# Changing a minibinder against a Sneathiella DUF167 protein

The target was a DUF167 family protein from Sneathiella.

Target sequence: MSFLSTVDEKAWFRHADGLNLRVRLTPSASANRMQGVEKSGDGLTRAKVAVTVVPEKGKANKALIKILSKHLGVAQRDIDLVSGATDRNKTLLLKGDADSLEKTLKRLFAPVQ

Starting binder sequence: EEEEEDEGLSEEEKKKKKERRKLSRIVDKLYKKIDEEFEKLIKEFSEEEGNPEIAFILSIMKNIAAKIYVAINEALQ

A model of the two together, with the target as the first chain:
Amino acid sequence: MSFLSTVDEKAWFRHADGLNLRVRLTPSASANRMQGVEKSGDGLTRAKVAVTVVPEKGKANKALIKILSKHLGVAQRDIDLVSGATDRNKTLLLKGDADSLEKTLKRLFAPVQ
Amino acid sequence: EEEEEDEGLSEEEKKKKKERRKLSRIVDKLYKKIDEEFEKLIKEFSEEEGNPEIAFILSIMKNIAAKIYVAINEALQ
């Protein structure tokens, strides 16, 4: 089984408690925005999110959690930072029903035609 | 105490699901610590008196660890 194959095409993957979401965070932006998905140079696909706050200890991470909570309808306490505490490339656990979360993510990050 | 189980699951299936959640949470704790250590070491070796070749290798290892974390989560479904 190739663990590098289909999981690299989506910005999210299943977790026992919900879904993990890979994010590329841009701090100090002009507006808070959900900016679609992109495949990074490391081969992983990430949801792009911009926040206006500076990249200062935890401020950008808190702003990220707030924006995701708002757009996904998930309580902030149900969004955990799994990796990338000081990195722009982050993985967050979204706790909840994985099927419902996946529908929301597909809607939010569907390719533009 | 667990959330409501999916209806239609046997007691054996409920037990396995609970065990997978417990293991998944242990894996999350371990992965978070490993990722934090990679971040620290990469920063240390990227600084002026560090070794950028070591920092690059560590970055590759960090990326591999991230992909292994995905594979572990798939296996725990």

Every structure and effect described here was computed rather than measured.

## Step 1: N73A and E74Y

The N73A/E74Y mutant was predicted to bind about as well as the starting binder, our first baseline. Both positions lay on the binder's third helix. Alanine at 73 rested against target F13, as asparagine had. E74 had made no stable contact, while tyrosine reached target V7, F13 and R14. The added contact brought no clear gain, and both changes were dropped.

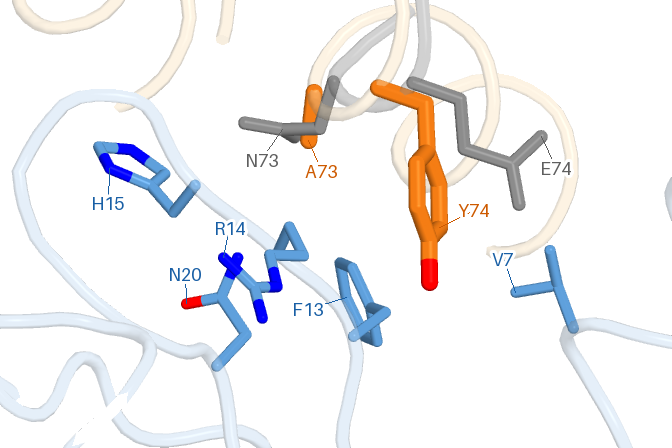
N73A and E74Y near target F13 and R14, with old side chains in gray, new ones in orange and target residues in blue. Throughout, dashed lines are the polar contacts of just the one model drawn; a bond that most other predictions lack is treated as absent in the text.

## Step 2: S24A

What S24A did to predicted binding was improve it. Serine, on the second helix, had formed a hydrogen bond with H15 in a target loop, whereas alanine only grazed H15 and A16. The contacts did not explain the gain, though alanine favors helices and has no hydroxyl to strip of water. S24A entered the baseline.

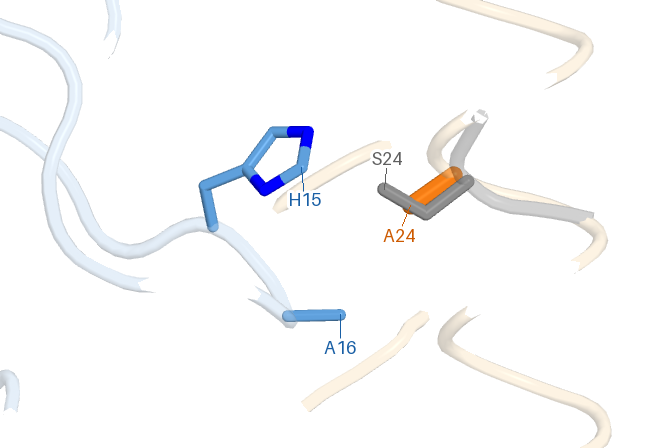
S24A beside target H15 and A16.

## Step 3: K67R and V70A

For K67R with V70A, the affinity forecast was an improvement over the baseline. On the third helix, K67 had leaned on target L4. Arginine instead formed a salt bridge with target D8, hydrogen bonded to the backbone of D42 and lay against L44. Binder N63 also gained a hydrogen bond to D42, while alanine at 70 kept valine's contact with target F13.

Arginine's broad, charged tip may have suited this acidic patch, but the two changes could not be credited separately. Both were carried forward.

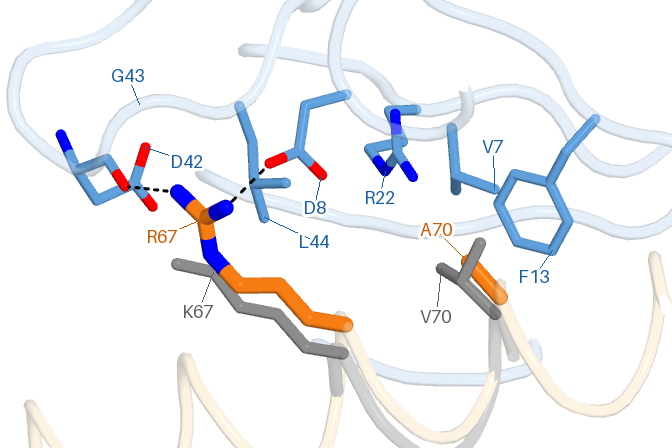
K67R and V70A with target D8, F13, D42 and L44.

## Step 4: E4D

Against the baseline, E4D was predicted to leave binding essentially unchanged. Neither acid held a contact with the target from this spot on the first helix. Binder R67 picked up a contact with target L4, to no evident benefit, and E4 stayed.

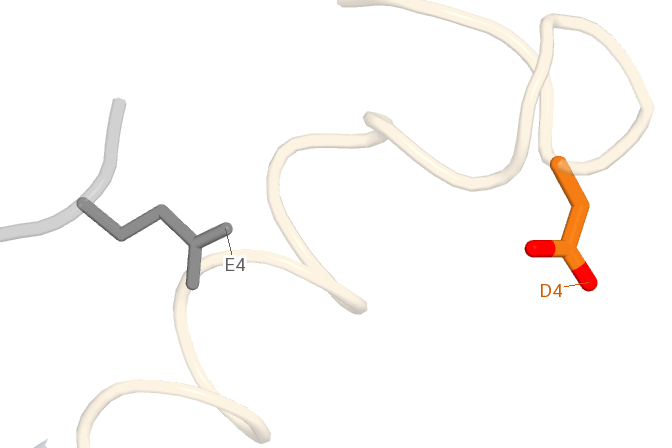
E4D, with the old binder laid onto the new pose and no target residue close enough to draw.

## Step 5: E1D and E74D

With E1D and E74D built in, the binder was expected to be neither a tighter nor a looser partner. The binder's first residue engaged nothing in either form. In the current baseline, E74 touched target V7 and F13 and hydrogen bonded to the backbone of R14. The shorter aspartate lost all of this, suggesting that these contacts contributed little. Neither change was kept.

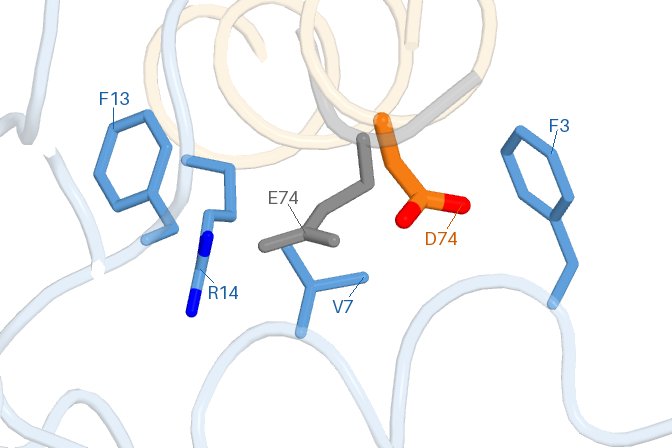
E74D near target V7, F13 and R14.

## Step 6: F56R

F56R made no real difference to predicted binding. This third-helix position had no lasting contact with the target before or after, which probably explained why an aromatic ring could give way to a positive charge so quietly. The baseline retained F56.

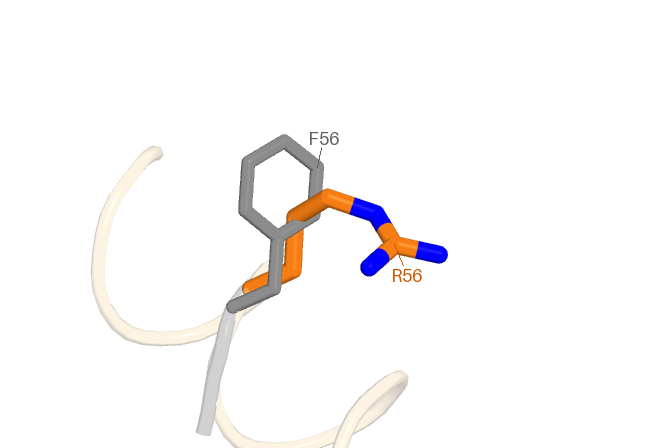
F56R, with no target residue close enough to draw.

## Step 7: D28T and N73S

The D28T/N73S mutant was predicted to bind more tightly than the baseline. On the second helix, threonine preserved aspartate's hydrogen bond to target H15 and added contact with V82, a good match for a side chain bearing both a hydroxyl and a methyl. Serine at 73 stayed against target F13 and gained hydrogen bonds to N20 and the backbone of R14.

Binder R25, K32 and Y69 also settled against target D17, V82 and N20, respectively. Small polar side chains may have let the surfaces fit more closely, though either change could have driven the gain. Both joined the baseline.

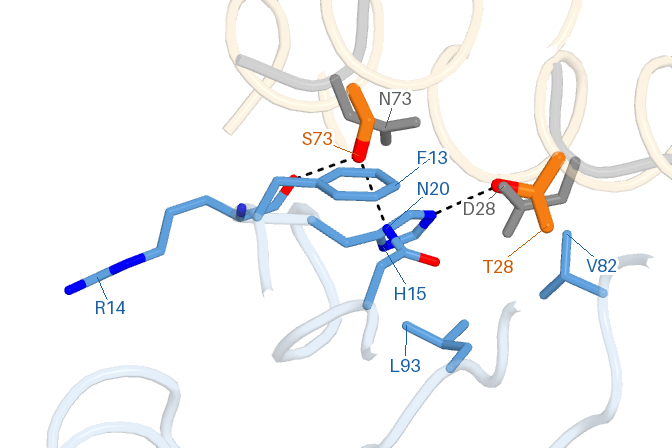
D28T and N73S among target F13, R14, H15, N20 and V82.

## Step 8: R21Y and Y69Q

The modelled effect of R21Y with Y69Q was a large drop in binding. R21, on the second helix, had formed a salt bridge with target D17 and a hydrogen bond to the backbone of A16. Tyrosine merely rested on A16.

On the third helix, Y69 had spanned target strand residues F13, N20 and V82 and hydrogen bonded to N20. Glutamine kept only F13, and binder Q77 lost touch with target H15. Removing the broad aromatic ring was a plausible cause, although this pair could not isolate it. Both changes were discarded.

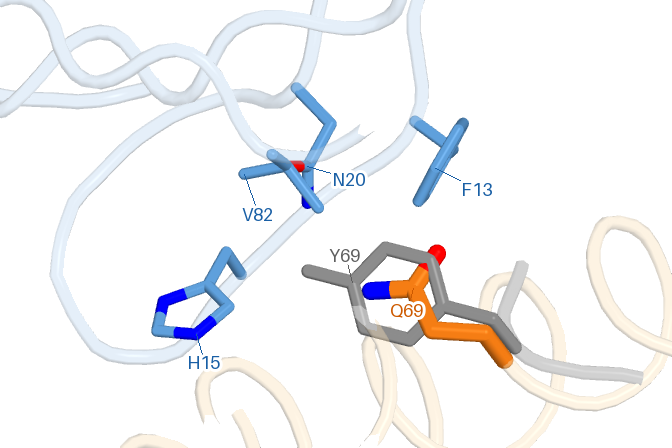
Y69Q with target F13, N20 and V82.

## Step 9: R21F and D35S

For R21F with D35S, predicted affinity stayed near the baseline. Phenylalanine touched target A16 but gave up arginine's polar bonds. Farther along the second helix, serine kept aspartate's contact with target S83 but lost the hydrogen bond to the G84 backbone. Binder E39 also lost its packing against target T86, while the backbone of binder A24 gained a hydrogen bond to H15.

The R21 salt bridge thus looked dispensable, pointing suspicion toward Y69Q in the previous step. Neither change was adopted.

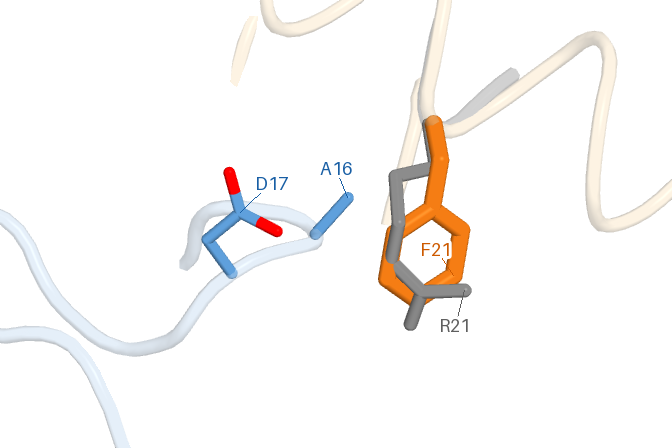
R21F beside target A16 and D17.

## Step 10: R67L and A70V

Against the baseline, R67L with A70V was predicted to leave an equally good binder. Leucine lost arginine's hydrogen bond to the target D42 backbone and only brushed L44, while the restored valine still met F13. Hydrogen bonds from binder E39, N63 and E74 to target G84, D42 and R14, respectively, also disappeared.

The contacts did not explain this tolerance, which cautioned against treating either R67 or A70 as essential. Both nevertheless remained in the baseline.

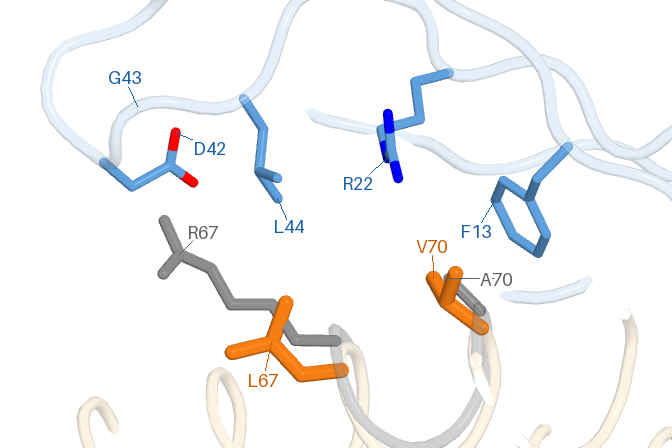
R67L and A70V near target F13, D42 and L44.

## Step 11: T28W and E74D

Once given T28W and E74D, the binder was expected to be a far looser partner. Tryptophan lay against target D80, V82 and L93 but lost threonine's hydrogen bond to H15. Aspartate at 74 traded glutamate's contacts with target F13 and R14 for one with V7.

Since E74D had been tolerated on an earlier baseline, T28W was the likelier culprit. Its bulky ring may have disturbed the fit despite touching more of the target. The pair was dropped.

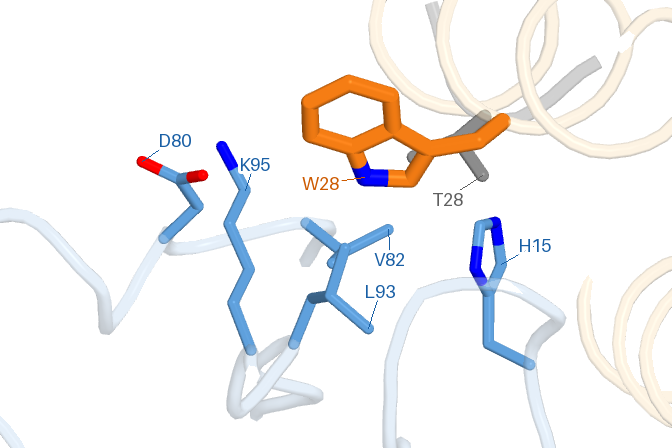
T28W among target H15, D80, V82 and L93.

## Step 12: R21V and E74R

R21V with E74R gave no appreciable change in predicted binding. Valine retained contact with target A16 without the salt bridge to D17. Arginine at 74 only skimmed target T6 and R14, giving up glutamate's contact with F13 and its backbone hydrogen bond. Even a charge reversal appeared tolerable here, and the baseline stood.

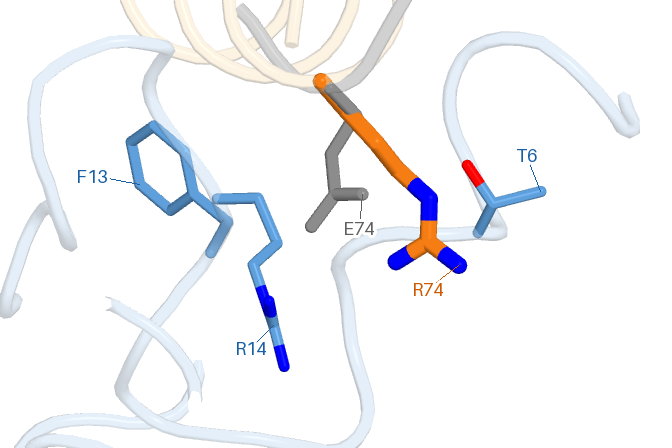
E74R near target T6, F13 and R14.

## Step 13: E74M

The E74M mutant was predicted to bind much as the baseline did. Methionine lay against target V7 and F13, replacing glutamate's hydrogen bond to the R14 backbone with nonpolar contact. Binder N63 lost its bond to target D42 as well. This single change was the clearest sign that position 74 did not need an acid, but E74M was not kept.

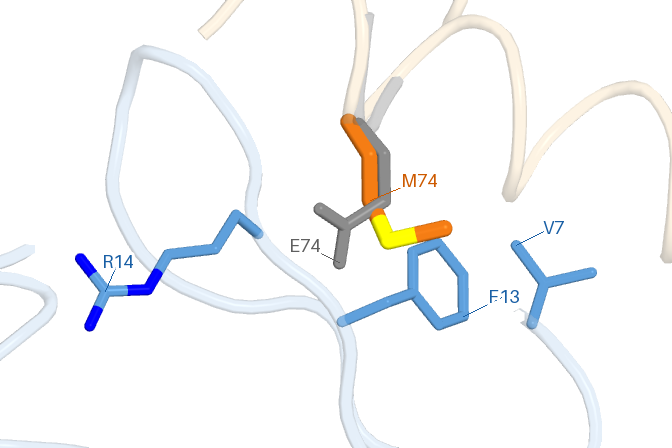
E74M beside target V7, F13 and R14.

## Step 14: R21K and K32N

What R21K and K32N did to modelled binding was next to nothing. Despite its positive charge, lysine at 21 did not reproduce the salt bridge to target D17 and simply touched A16. On the same helix, asparagine at 32 maintained contact with target V82 and added a hydrogen bond to its backbone. The loss and gain may have cancelled, or both may have been minor. Neither change went forward.

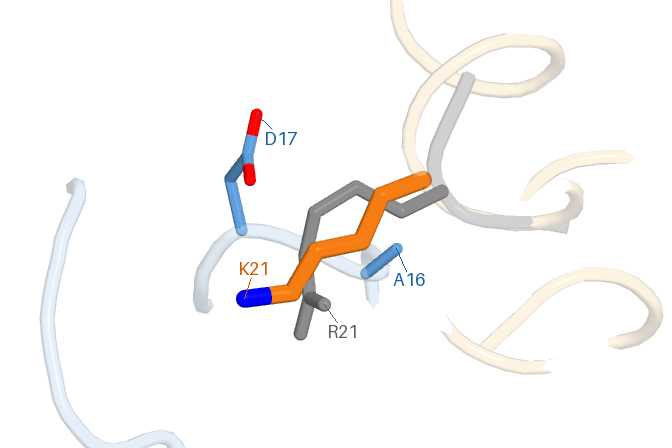
R21K beside target A16 and D17.

## Step 15: R21Y and T28N

For R21Y with T28N, the affinity forecast was a decline from the baseline. Tyrosine again contacted only target A16. Asparagine at 28 made just glancing contact with target H15, V82 and L93, losing threonine's hydrogen bond. Binder K32 also left V82, although the backbone of binder A24 gained a bond to H15.

With phenylalanine, valine and lysine tolerated at 21, losing threonine's fit seemed the likelier cause. Still, both designs containing R21Y had fared badly, so tyrosine could not be cleared. The pair was set aside.

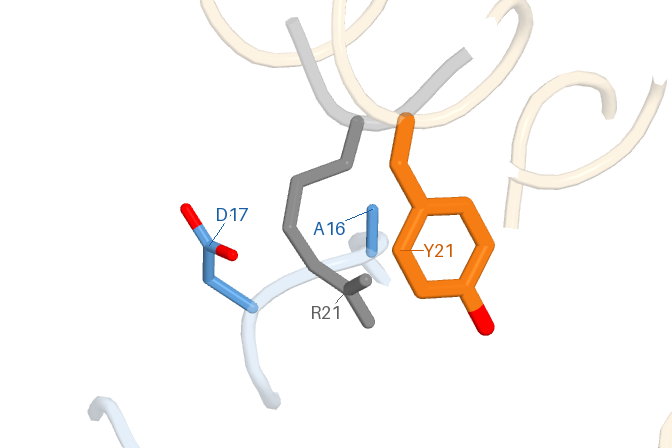
R21Y beside target A16 and D17.

## Step 16: E5P and S73Q

Against the baseline, E5P with S73Q was predicted to leave binding about the same. Position 5, on the first helix, had no steady target contact as glutamate or proline. Glutamine at 73 touched target F13 and H15 but lacked serine's hydrogen bonds to R14 and N20. Binder A24 gained contact with H15 as Q77 lost it, and binder E39 lost its bond to target G84.

Serine's hydrogen bonds therefore seemed replaceable, hinting that D28T had mattered more in step 7. The baseline was unchanged.

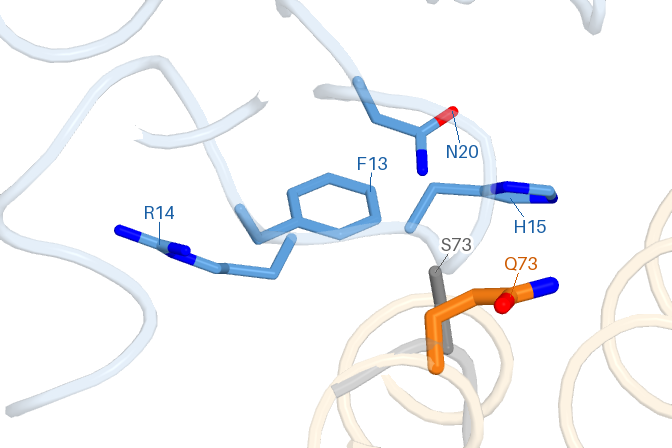
S73Q among target F13, R14, H15 and N20.

## Step 17: R25K and E39Q

Carrying R25K and E39Q, the binder was expected to be a looser partner. Both positions lay on the second helix. Lysine still touched target D17 but lost arginine's salt bridge. E39 had hydrogen bonded to the target loop backbone at G84, A85 and T86, and to the T86 side chain, whereas glutamine only grazed T86 and D87.

Removing the negative charge near target D87 might have seemed helpful, but a carboxylate is a strong acceptor for backbone NH groups and probably suited this loop better. Either change could have caused the decline, and neither was kept.

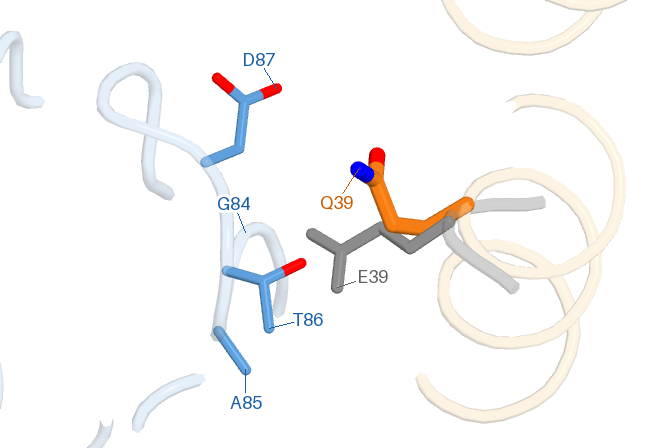
E39Q beside target G84, A85, T86 and D87.

## The resulting design

The best design was the baseline from step 7, carrying S24A, D28T, K67R, V70A and N73S. It was predicted to bind far better than the starting binder, with a confidently modelled interface.

Final binder sequence: EEEEEDEGLSEEEKKKKKERRKLARIVTKLYKKIDEEFEKLIKEFSEEEGNPEIAFILSIMKNIAARIYAAISEALQ

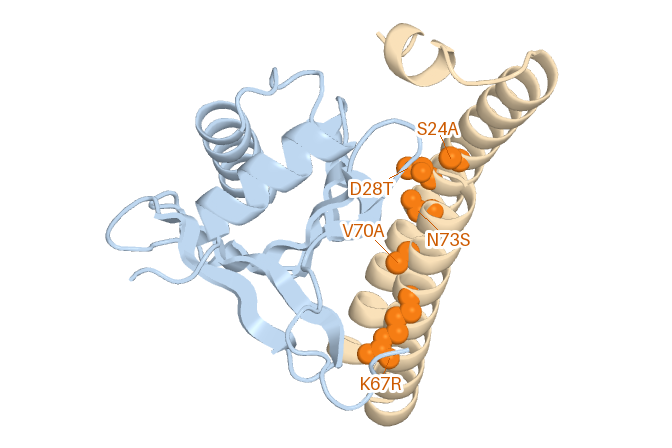
The final complex, with the target in pale blue, the binder in pale orange and side chains that differ from the start as orange spheres.

## What this target wants from a binder

The predictions favored a binder whose second and third helices covered the target's strand residues F13, N20 and V82 and reached the neighboring loops. They favored tyrosine at binder position 69 to span that surface, and threonine at 28 to bond with target H15 while touching V82. Alanine was preferred to serine at 24, the only gain traced to a single change. Toward the loops, they favored keeping binder E39 against target G84 to T86 and binder R25 against D17.

Binder R67, A70 and S73 arrived with predicted gains but proved replaceable. Positions 21 and 74 accepted varied chemistry, and changes away from the interface offered nothing. Binder Y31 and K62, which met target V82/S83 and D87 respectively, were never varied.

The predictions argued against tryptophan or asparagine at 28, glutamine at 69, and R25K combined with E39Q, and they left tyrosine at 21 in doubt. All of these warnings came from paired changes, so the blame on any one residue remained an inference.